Engineer: What is the target?

Analyst: A bacterial DUF4911 domain-containing protein, possibly just one domain of it. The site spans a strand surface and nearby loops. A nanobody is the binder, and both chains are numbered sequentially, without an antibody scheme.

Engineer: The target sequence is MLLRYFRVDRRDIGYFRFTLEAYEGLATLSTLDAQNGIVVLSIPECFAEDVAALLTALAHEMSLTEISFSDDLALPLPLKQETHNDS

The starting nanobody is EVQLQESGGGLVQAGGSLRLSCAASGSTFPIIVMGWYRQAPGKQREVVAVILSDGAINYVDSVKGRFTISRDNAKNTVYLQMNSLKPEDTAVYYCNVILDDDYATSEWGKGTLVTVSS

Predicted starting complex, target first:
Amino acid sequence: MLLRYFRVDRRDIGYFRFTLEAYEGLATLSTLDAQNGIVVLSIPECFAEDVAALLTALAHEMSLTEISFSDDLALPLPLKQETHNDS
Amino acid sequence: EVQLQESGGGLVQAGGSLRLSCAASGSTFPIIVMGWYRQAPGKQREVVAVILSDGAINYVDSVKGRFTISRDNAKNTVYLQMNSLKPEDTAVYYCNVILDDDYATSEWGKGTLVTVSS
Repeated sequence: MLLRYFRVDRRDIGYFRFTLEAYEGLATLSTLDAQNGIVVLSIPECFAEDVAALLTALAHEMSLTEISFSDDLALPLPLKQETHNDS
Repeated sequence: EVQLQESGGGLVQAGGSLRLSCAASGSTFPIIVMGWYRQAPGKQREVVAVILSDGAINYVDSVKGRFTISRDNAKNTVYLQMNSLKPEDTAVYYCNVILDDDYATSEWGKGTLVTVSS
């Protein structure tokens, strides 16, 4: 299973899920942050190219921005203060 | 609501191993993501590993080959097996879960300290 993370308009999450479900078995969408439109796709490796093609097509219909797991993943973390006060 | 109970932290020599556990209780929704994050002194909290309910896994590059995440869906418990520990792995390790609800509700553990001495 491959994981790919995206930011979308929150109003498009339903359409994104519906589109993936229409291609049964290609990928599963899970919402990580509904307010900020953060989703993850779980993709069988054998379908990686098919999913890439679908995402390319979908990007013409909706805002679809891939984000990185380690640097850009904006999960709703209980934040902050320590990073500011470290010295 | 959801309660997270972490265990398994402690002091270990470099090259040693630890196994972290985090049990989630009280959830009325399926848990779609379970994960481990860590925060070292003077650094931002970083993701270590995540595991989805379908078994899909990601690791941060610095722990690949040394750490193994797993989950027991029947017990709503996530584990982190940490092998070949290095002093740079010293941090507070936090458990995180994301619920399959309308809000993608996220819950965090209190953290467990892992100290790796050289």

How do they meet?

Analyst: CDR1 and CDR3 lie over the target's Leu32, CDR2 meets its Leu3, Ser42 and Phe69, and the framework touches its loop from Leu75 to Pro78. Every structure and effect on binding here comes from computation, not experiment. Each step is compared with the parent, the best design so far.

Engineer: I'd welcome your opinion on whether A104G pushes affinity up or down.

Analyst: Down, by prediction. The binder's Ala104, in CDR3, rests against the target's Thr31, while the glycine variant cannot be placed reliably. Losing the methyl group may both remove packing and make the loop floppier.

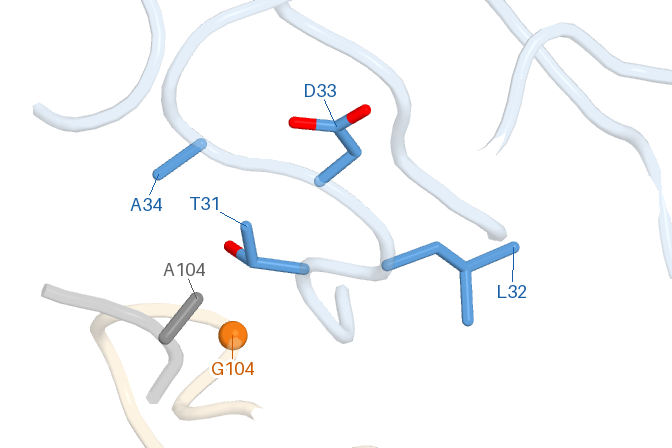
A104G near target Thr31 and Leu32, with the old side chain gray, the new one orange and target residues blue. Here and below, any dashes link polar atoms that lie close in one sampled model; the text counts only contacts that most of the models share.

Engineer: Would N58V with N96M tighten or loosen the grip?

Analyst: Loosen it greatly, the prediction says. In CDR2, Asn58 lies against the target's Leu3 and Phe69, and in CDR3, Asn96 grazes its Leu75. With both amides turned hydrophobic, the binding arrangement becomes uncertain. Either replacement could be responsible.

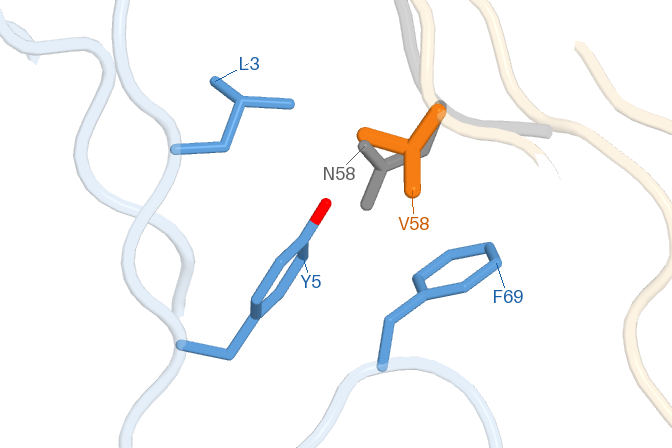
N58V beside target Leu3, Tyr5 and Phe69.

Engineer: Does I32V with Y103E compromise recognition?

Analyst: No, predicted recognition improves, and this becomes the parent. The binder's Ile32, in CDR1, brushes target Ser30 and Thr31, whereas valine brushes only Ser30. In CDR3, glutamate touches target Ala34 as lightly as tyrosine does. These faint contacts don't explain the gain or assign the credit.

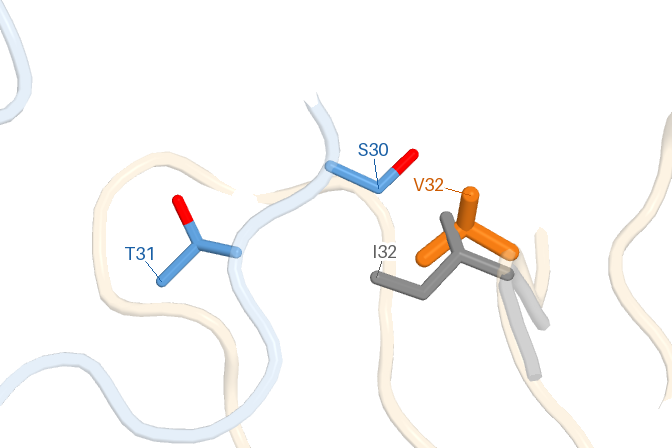
I32V beside target Ser30 and Thr31.

Engineer: What is the expected binding outcome of I98V?

Analyst: Probably diminished binding. Ile98, in CDR3, sits against the target's Leu32, but valine, one carbon shorter, only skims Thr31 and Leu32. In this parent, the smaller side chain seems to leave the hydrophobic contact too loose.

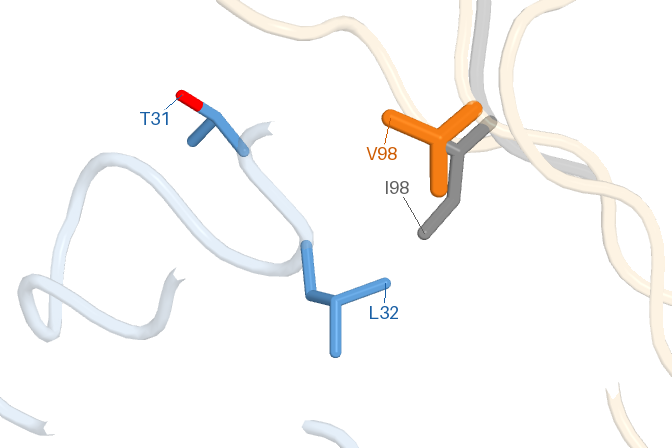
I98V beside target Thr31 and Leu32.

Engineer: If we introduced D54L, should we expect the binder to improve?

Analyst: No, expect a decline. Asp54, in CDR2, hydrogen-bonds to the target's Ser42. Leucine cannot accept a hydrogen bond and finds no lasting contact instead, which plausibly accounts for the loss.

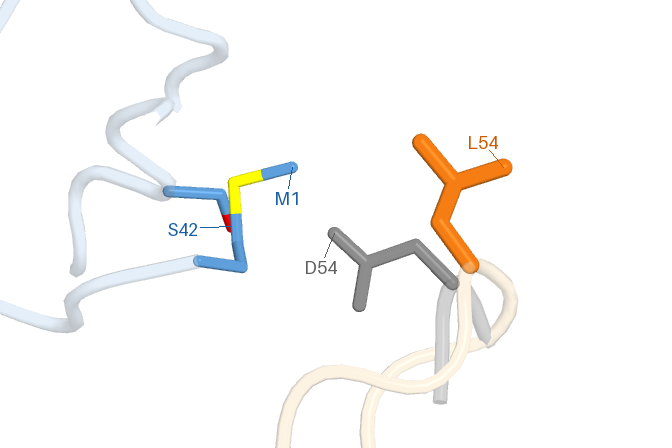
D54L near target Met1 and Ser42.

Engineer: In your view, does V33I with N58L move affinity up or down?

Analyst: Far down, as modelled. In the parent, CDR1's Val33 contacts target Leu32, and Asn58 hydrogen-bonds to target Tyr5 while touching Phe69. The variant has no dependable placement. Leucine lacks asparagine's polar amide, a possible cause, though V33I could contribute.

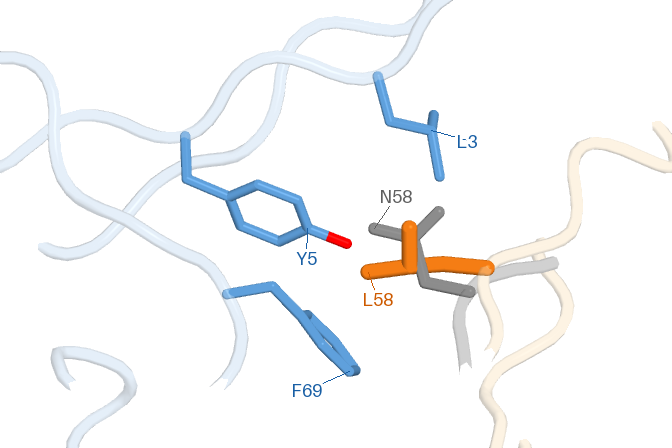
N58L beside target Leu3, Tyr5 and Phe69.

Engineer: Would N58L with S106L make the hold tighter or looser?

Analyst: Much looser, in the prediction. Ser106, in CDR3, has no regular target partner to lose, whereas Asn58 has Tyr5 and Phe69. Again the complex is poorly defined. Suspicion falls on the binder's position 58, although this pair doesn't isolate it.

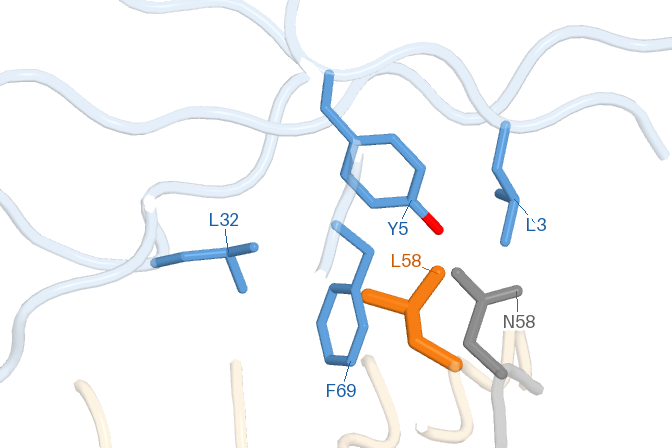
N58L with target Leu3, Tyr5, Leu32 and Phe69.

Engineer: Is recognition compromised by V33M?

Analyst: No, it is predicted to improve, so Met33 is carried forward. Like valine, methionine lies against the target's Leu32, and the binder's Ala104 now contacts that leucine too. A longer, flexible hydrophobic side chain may mould around it better and let CDR3 settle closer.

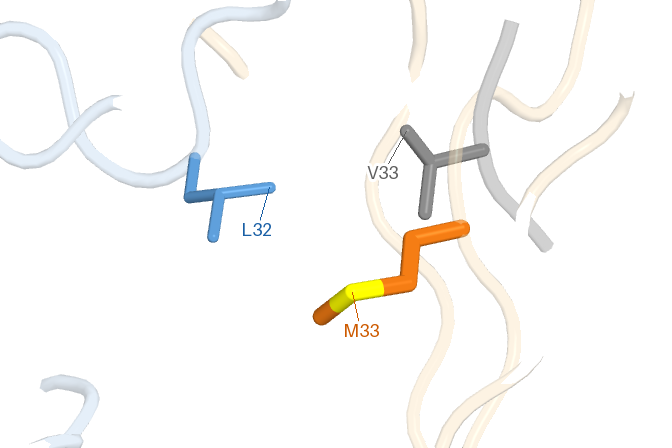
V33M beside target Leu32.

Engineer: What outcome do you expect from V32L with D54G?

Analyst: Probably weaker binding. The binder's Leu32 makes firmer contact with target Ser30 than valine does, but Gly54 gives up the hydrogen bond to Ser42. Framework Arg45 also loses target Leu79. The missing hydrogen bond fits the D54L result, though the two replacements can't be separated.

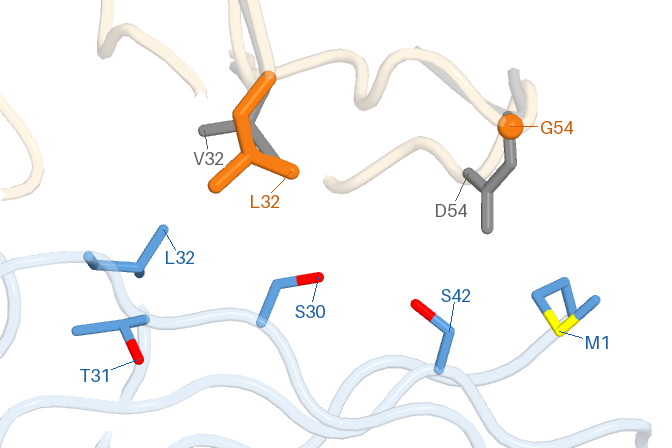
V32L and D54G near target Ser30, Thr31 and Ser42.

Engineer: Should we expect improvement from I98L with S106H?

Analyst: No, expect no meaningful change, so the parent stays. Leu98 keeps isoleucine's contact with target Leu32. Unlike serine, His106 engages the target, hydrogen-bonding to the Leu32 backbone and leaning on Leu75. The binder's Ala56 also reaches target Met1, and its Trp108 bonds to the Pro76 backbone. However, Arg45 loses target Leu79 and Ala104 loses target Leu32, so gains and losses may cancel.

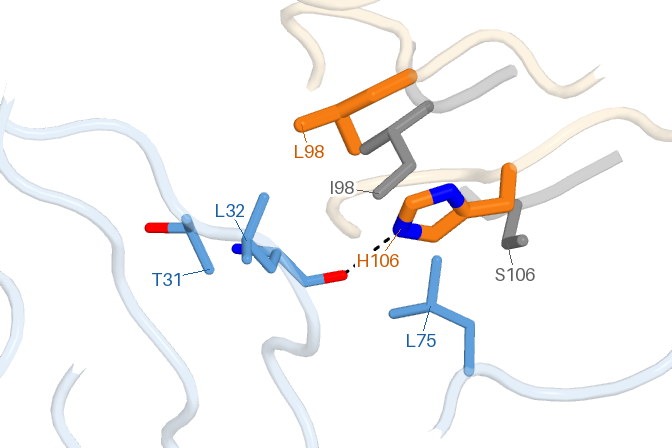
I98L and S106H near target Thr31, Leu32 and Leu75.

Engineer: What's your opinion of N58M: affinity up or down?

Analyst: Sharply down, by prediction. Asn58's contacts with target Tyr5 and Phe69 give way to a complex that cannot be modelled with confidence. This replacement stands alone, so the position itself matters. Taken with the valine and leucine variants, it suggests a need for a compact polar side chain, even beside aromatic rings.

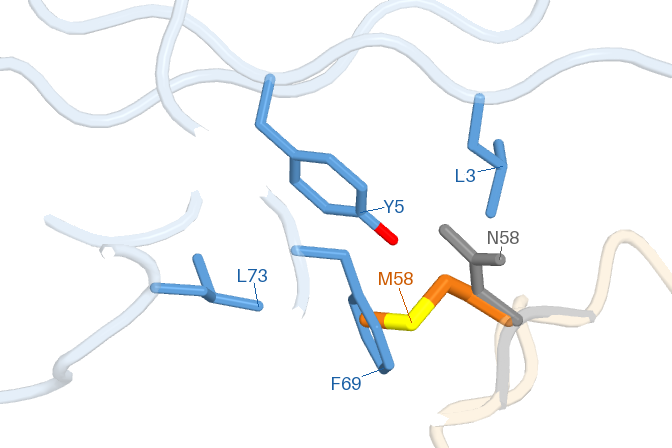
N58M laid onto the parent's pose, near target Leu3, Tyr5, Phe69 and Leu73.

Engineer: Would T28I with I98V tighten or loosen the grip?

Analyst: Tighten it, the model says, making this the new parent. Neither threonine nor isoleucine at CDR1 position 28 holds a target contact, and Val98 retains isoleucine's packing against target Leu32. Elsewhere, the binder's Glu103 gains a salt bridge with target Arg10 and a backbone-to-backbone hydrogen bond with Ala34. Trp108 bonds to the target's Pro76 backbone, while Arg45 loses Leu79.

I98V alone is unfavorable in the earlier parent, so context seems to matter. Met33 may now compensate around the target's Leu32, or Ile28 may act indirectly, but nothing separates those ideas.

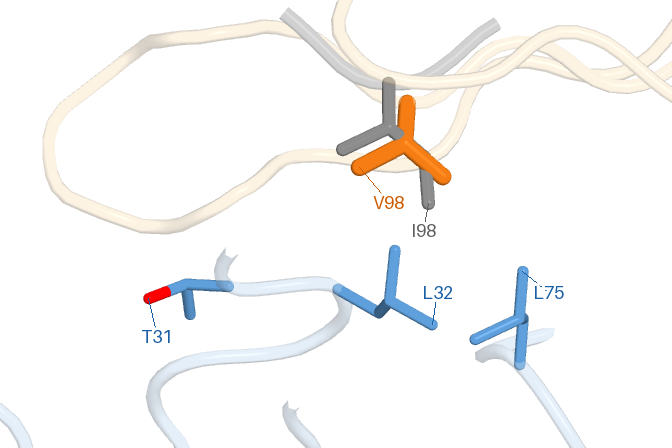
I98V near target Thr31, Leu32 and Leu75.

Engineer: Does L99Y with T105V harm recognition?

Analyst: Yes, predicted recognition suffers. Neither CDR3 position touches the target consistently before or after, so contacts offer no explanation. A shift in the loop's preferred shape is one possibility.

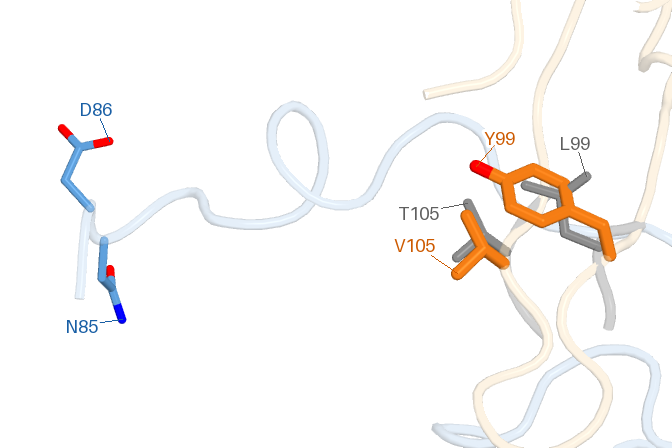
L99Y and T105V with target Asn85 and Asp86.

Engineer: What is the expected effect of A104V?

Analyst: Probably reduced binding. Ala104 nestles against target Thr31, Leu32 and Asp33, while valine touches Thr31, Leu32 and Ala34. The neighboring Glu103 loses both its salt bridge to Arg10 and its backbone bond to Ala34, and Trp108 loses target Leu75. The branched side chain may push CDR3 out of position. Given the glycine result, alanine seems the best-fitting size.

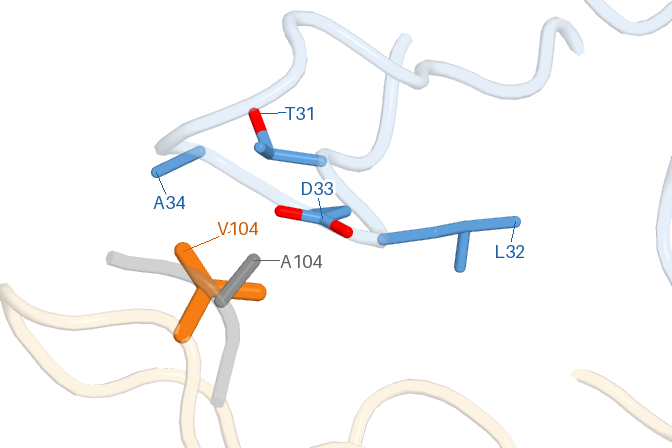
A104V beside target Thr31, Leu32, Asp33 and Ala34.

Engineer: If we introduced V50T with L52F, should the binder improve?

Analyst: No, expect a steep decline. In CDR2, Val50 rests on target Phe69 and Leu52 on target Leu3, but the variant finds no convincing way to sit. Threonine puts a hydroxyl into a hydrophobic contact, and phenylalanine adds a rigid, bulky ring. Either could spoil the fit.

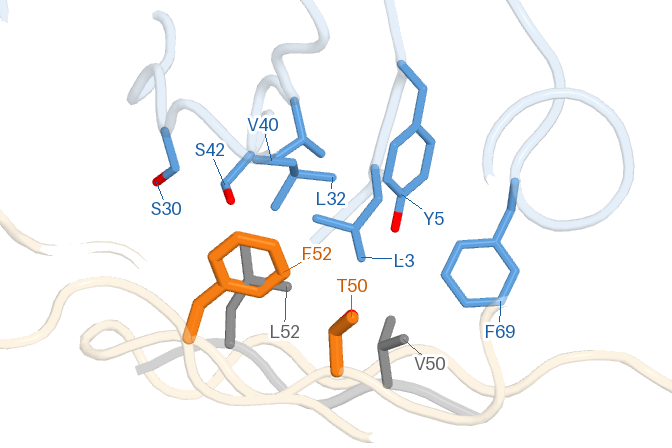
V50T and L52F near target Leu3, Tyr5 and Phe69.

Engineer: Would you say P30S with I57T pushes affinity up or down?

Analyst: Neither direction, the prediction suggests, and the parent is retained. Position 30 in CDR1 has no stable target contact as proline or serine. Position 57 in CDR2 only grazes target Leu3 as isoleucine or threonine. Both seem peripheral enough to tolerate these polar replacements.

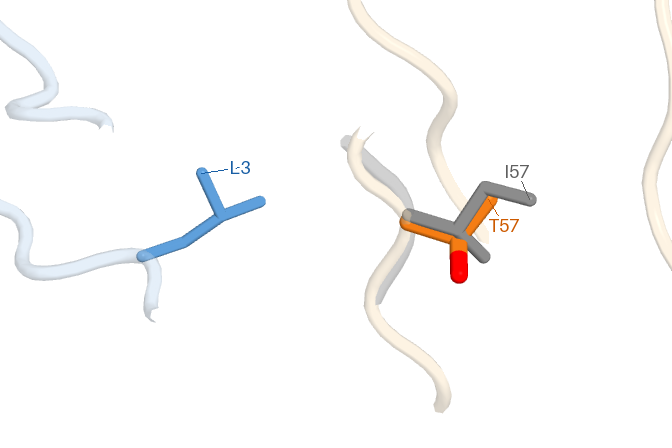
I57T beside target Leu3.

Engineer: Would E103V with A104L strengthen or loosen the hold?

Analyst: Loosen it substantially, as computed, leaving the binder's placement unresolved. Valine cannot reproduce Glu103's salt bridge to target Arg10, and leucine probably crowds the space Ala104 occupies against target Thr31, Leu32 and Asp33. That agrees with A104V, but each replacement's share is unknown.

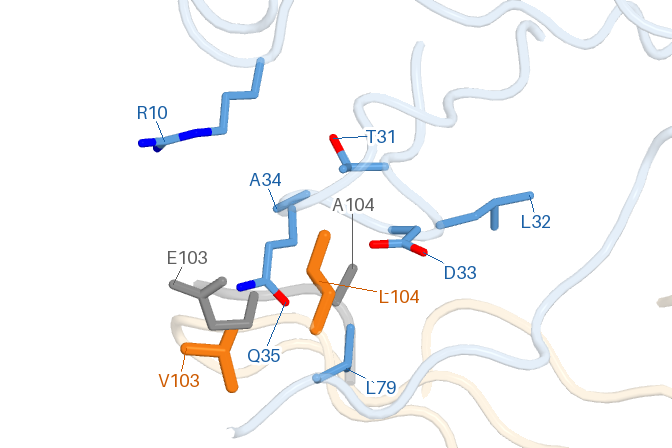
E103V and A104L near target Arg10, Thr31, Leu32, Asp33 and Ala34.

Engineer: Which design comes out best overall?

Analyst: The one carrying T28I, I32V, V33M, I98V and Y103E. Its predicted binding is far better than the start's, with moderate confidence in the modelled interface. Its sequence is EVQLQESGGGLVQAGGSLRLSCAASGSIFPIVMMGWYRQAPGKQREVVAVILSDGAINYVDSVKGRFTISRDNAKNTVYLQMNSLKPEDTAVYYCNVVLDDDEATSEWGKGTLVTVSS

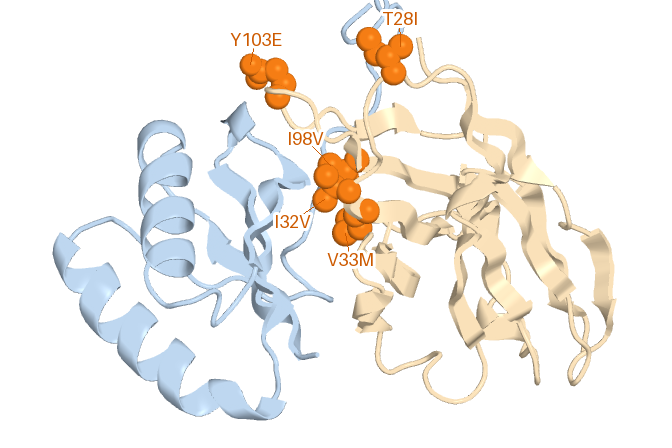
The final complex, with the target pale blue, the binder pale orange and side chains that differ from the start as orange spheres.

Engineer: So what does this target want from a binder?

Analyst: The predictions favor well-fitted hydrophobic contacts with a few polar anchors. The target's Leu32 is covered by the binder's Met33, Val98 and Ala104. Flexible methionine helps at 33, alanine beats both glycine and valine at 104, and valine at 98 is favored only in combination with other replacements.

The target's Leu3 and Phe69 take modest aliphatic side chains: binder Leu52 and Ala56 on the former, Val47 and Val50 on the latter. Framework Trp108 lies along the target's loop from Leu75 to Pro78 and bonds to its backbone, with Arg45 against Leu77.

For polar contacts, the predictions favor binder Asp54 facing Ser42 and Glu103 facing Arg10. They also favor keeping Asn58 beside Phe69, although its hydrogen bond to Tyr5 is absent from the final model and so may not be the whole reason. They argue against hydrophobic replacements at 58, removing the hydrogen-bond acceptor at 54, enlarging 104, and combining a polar residue at 50 with an aromatic one at 52.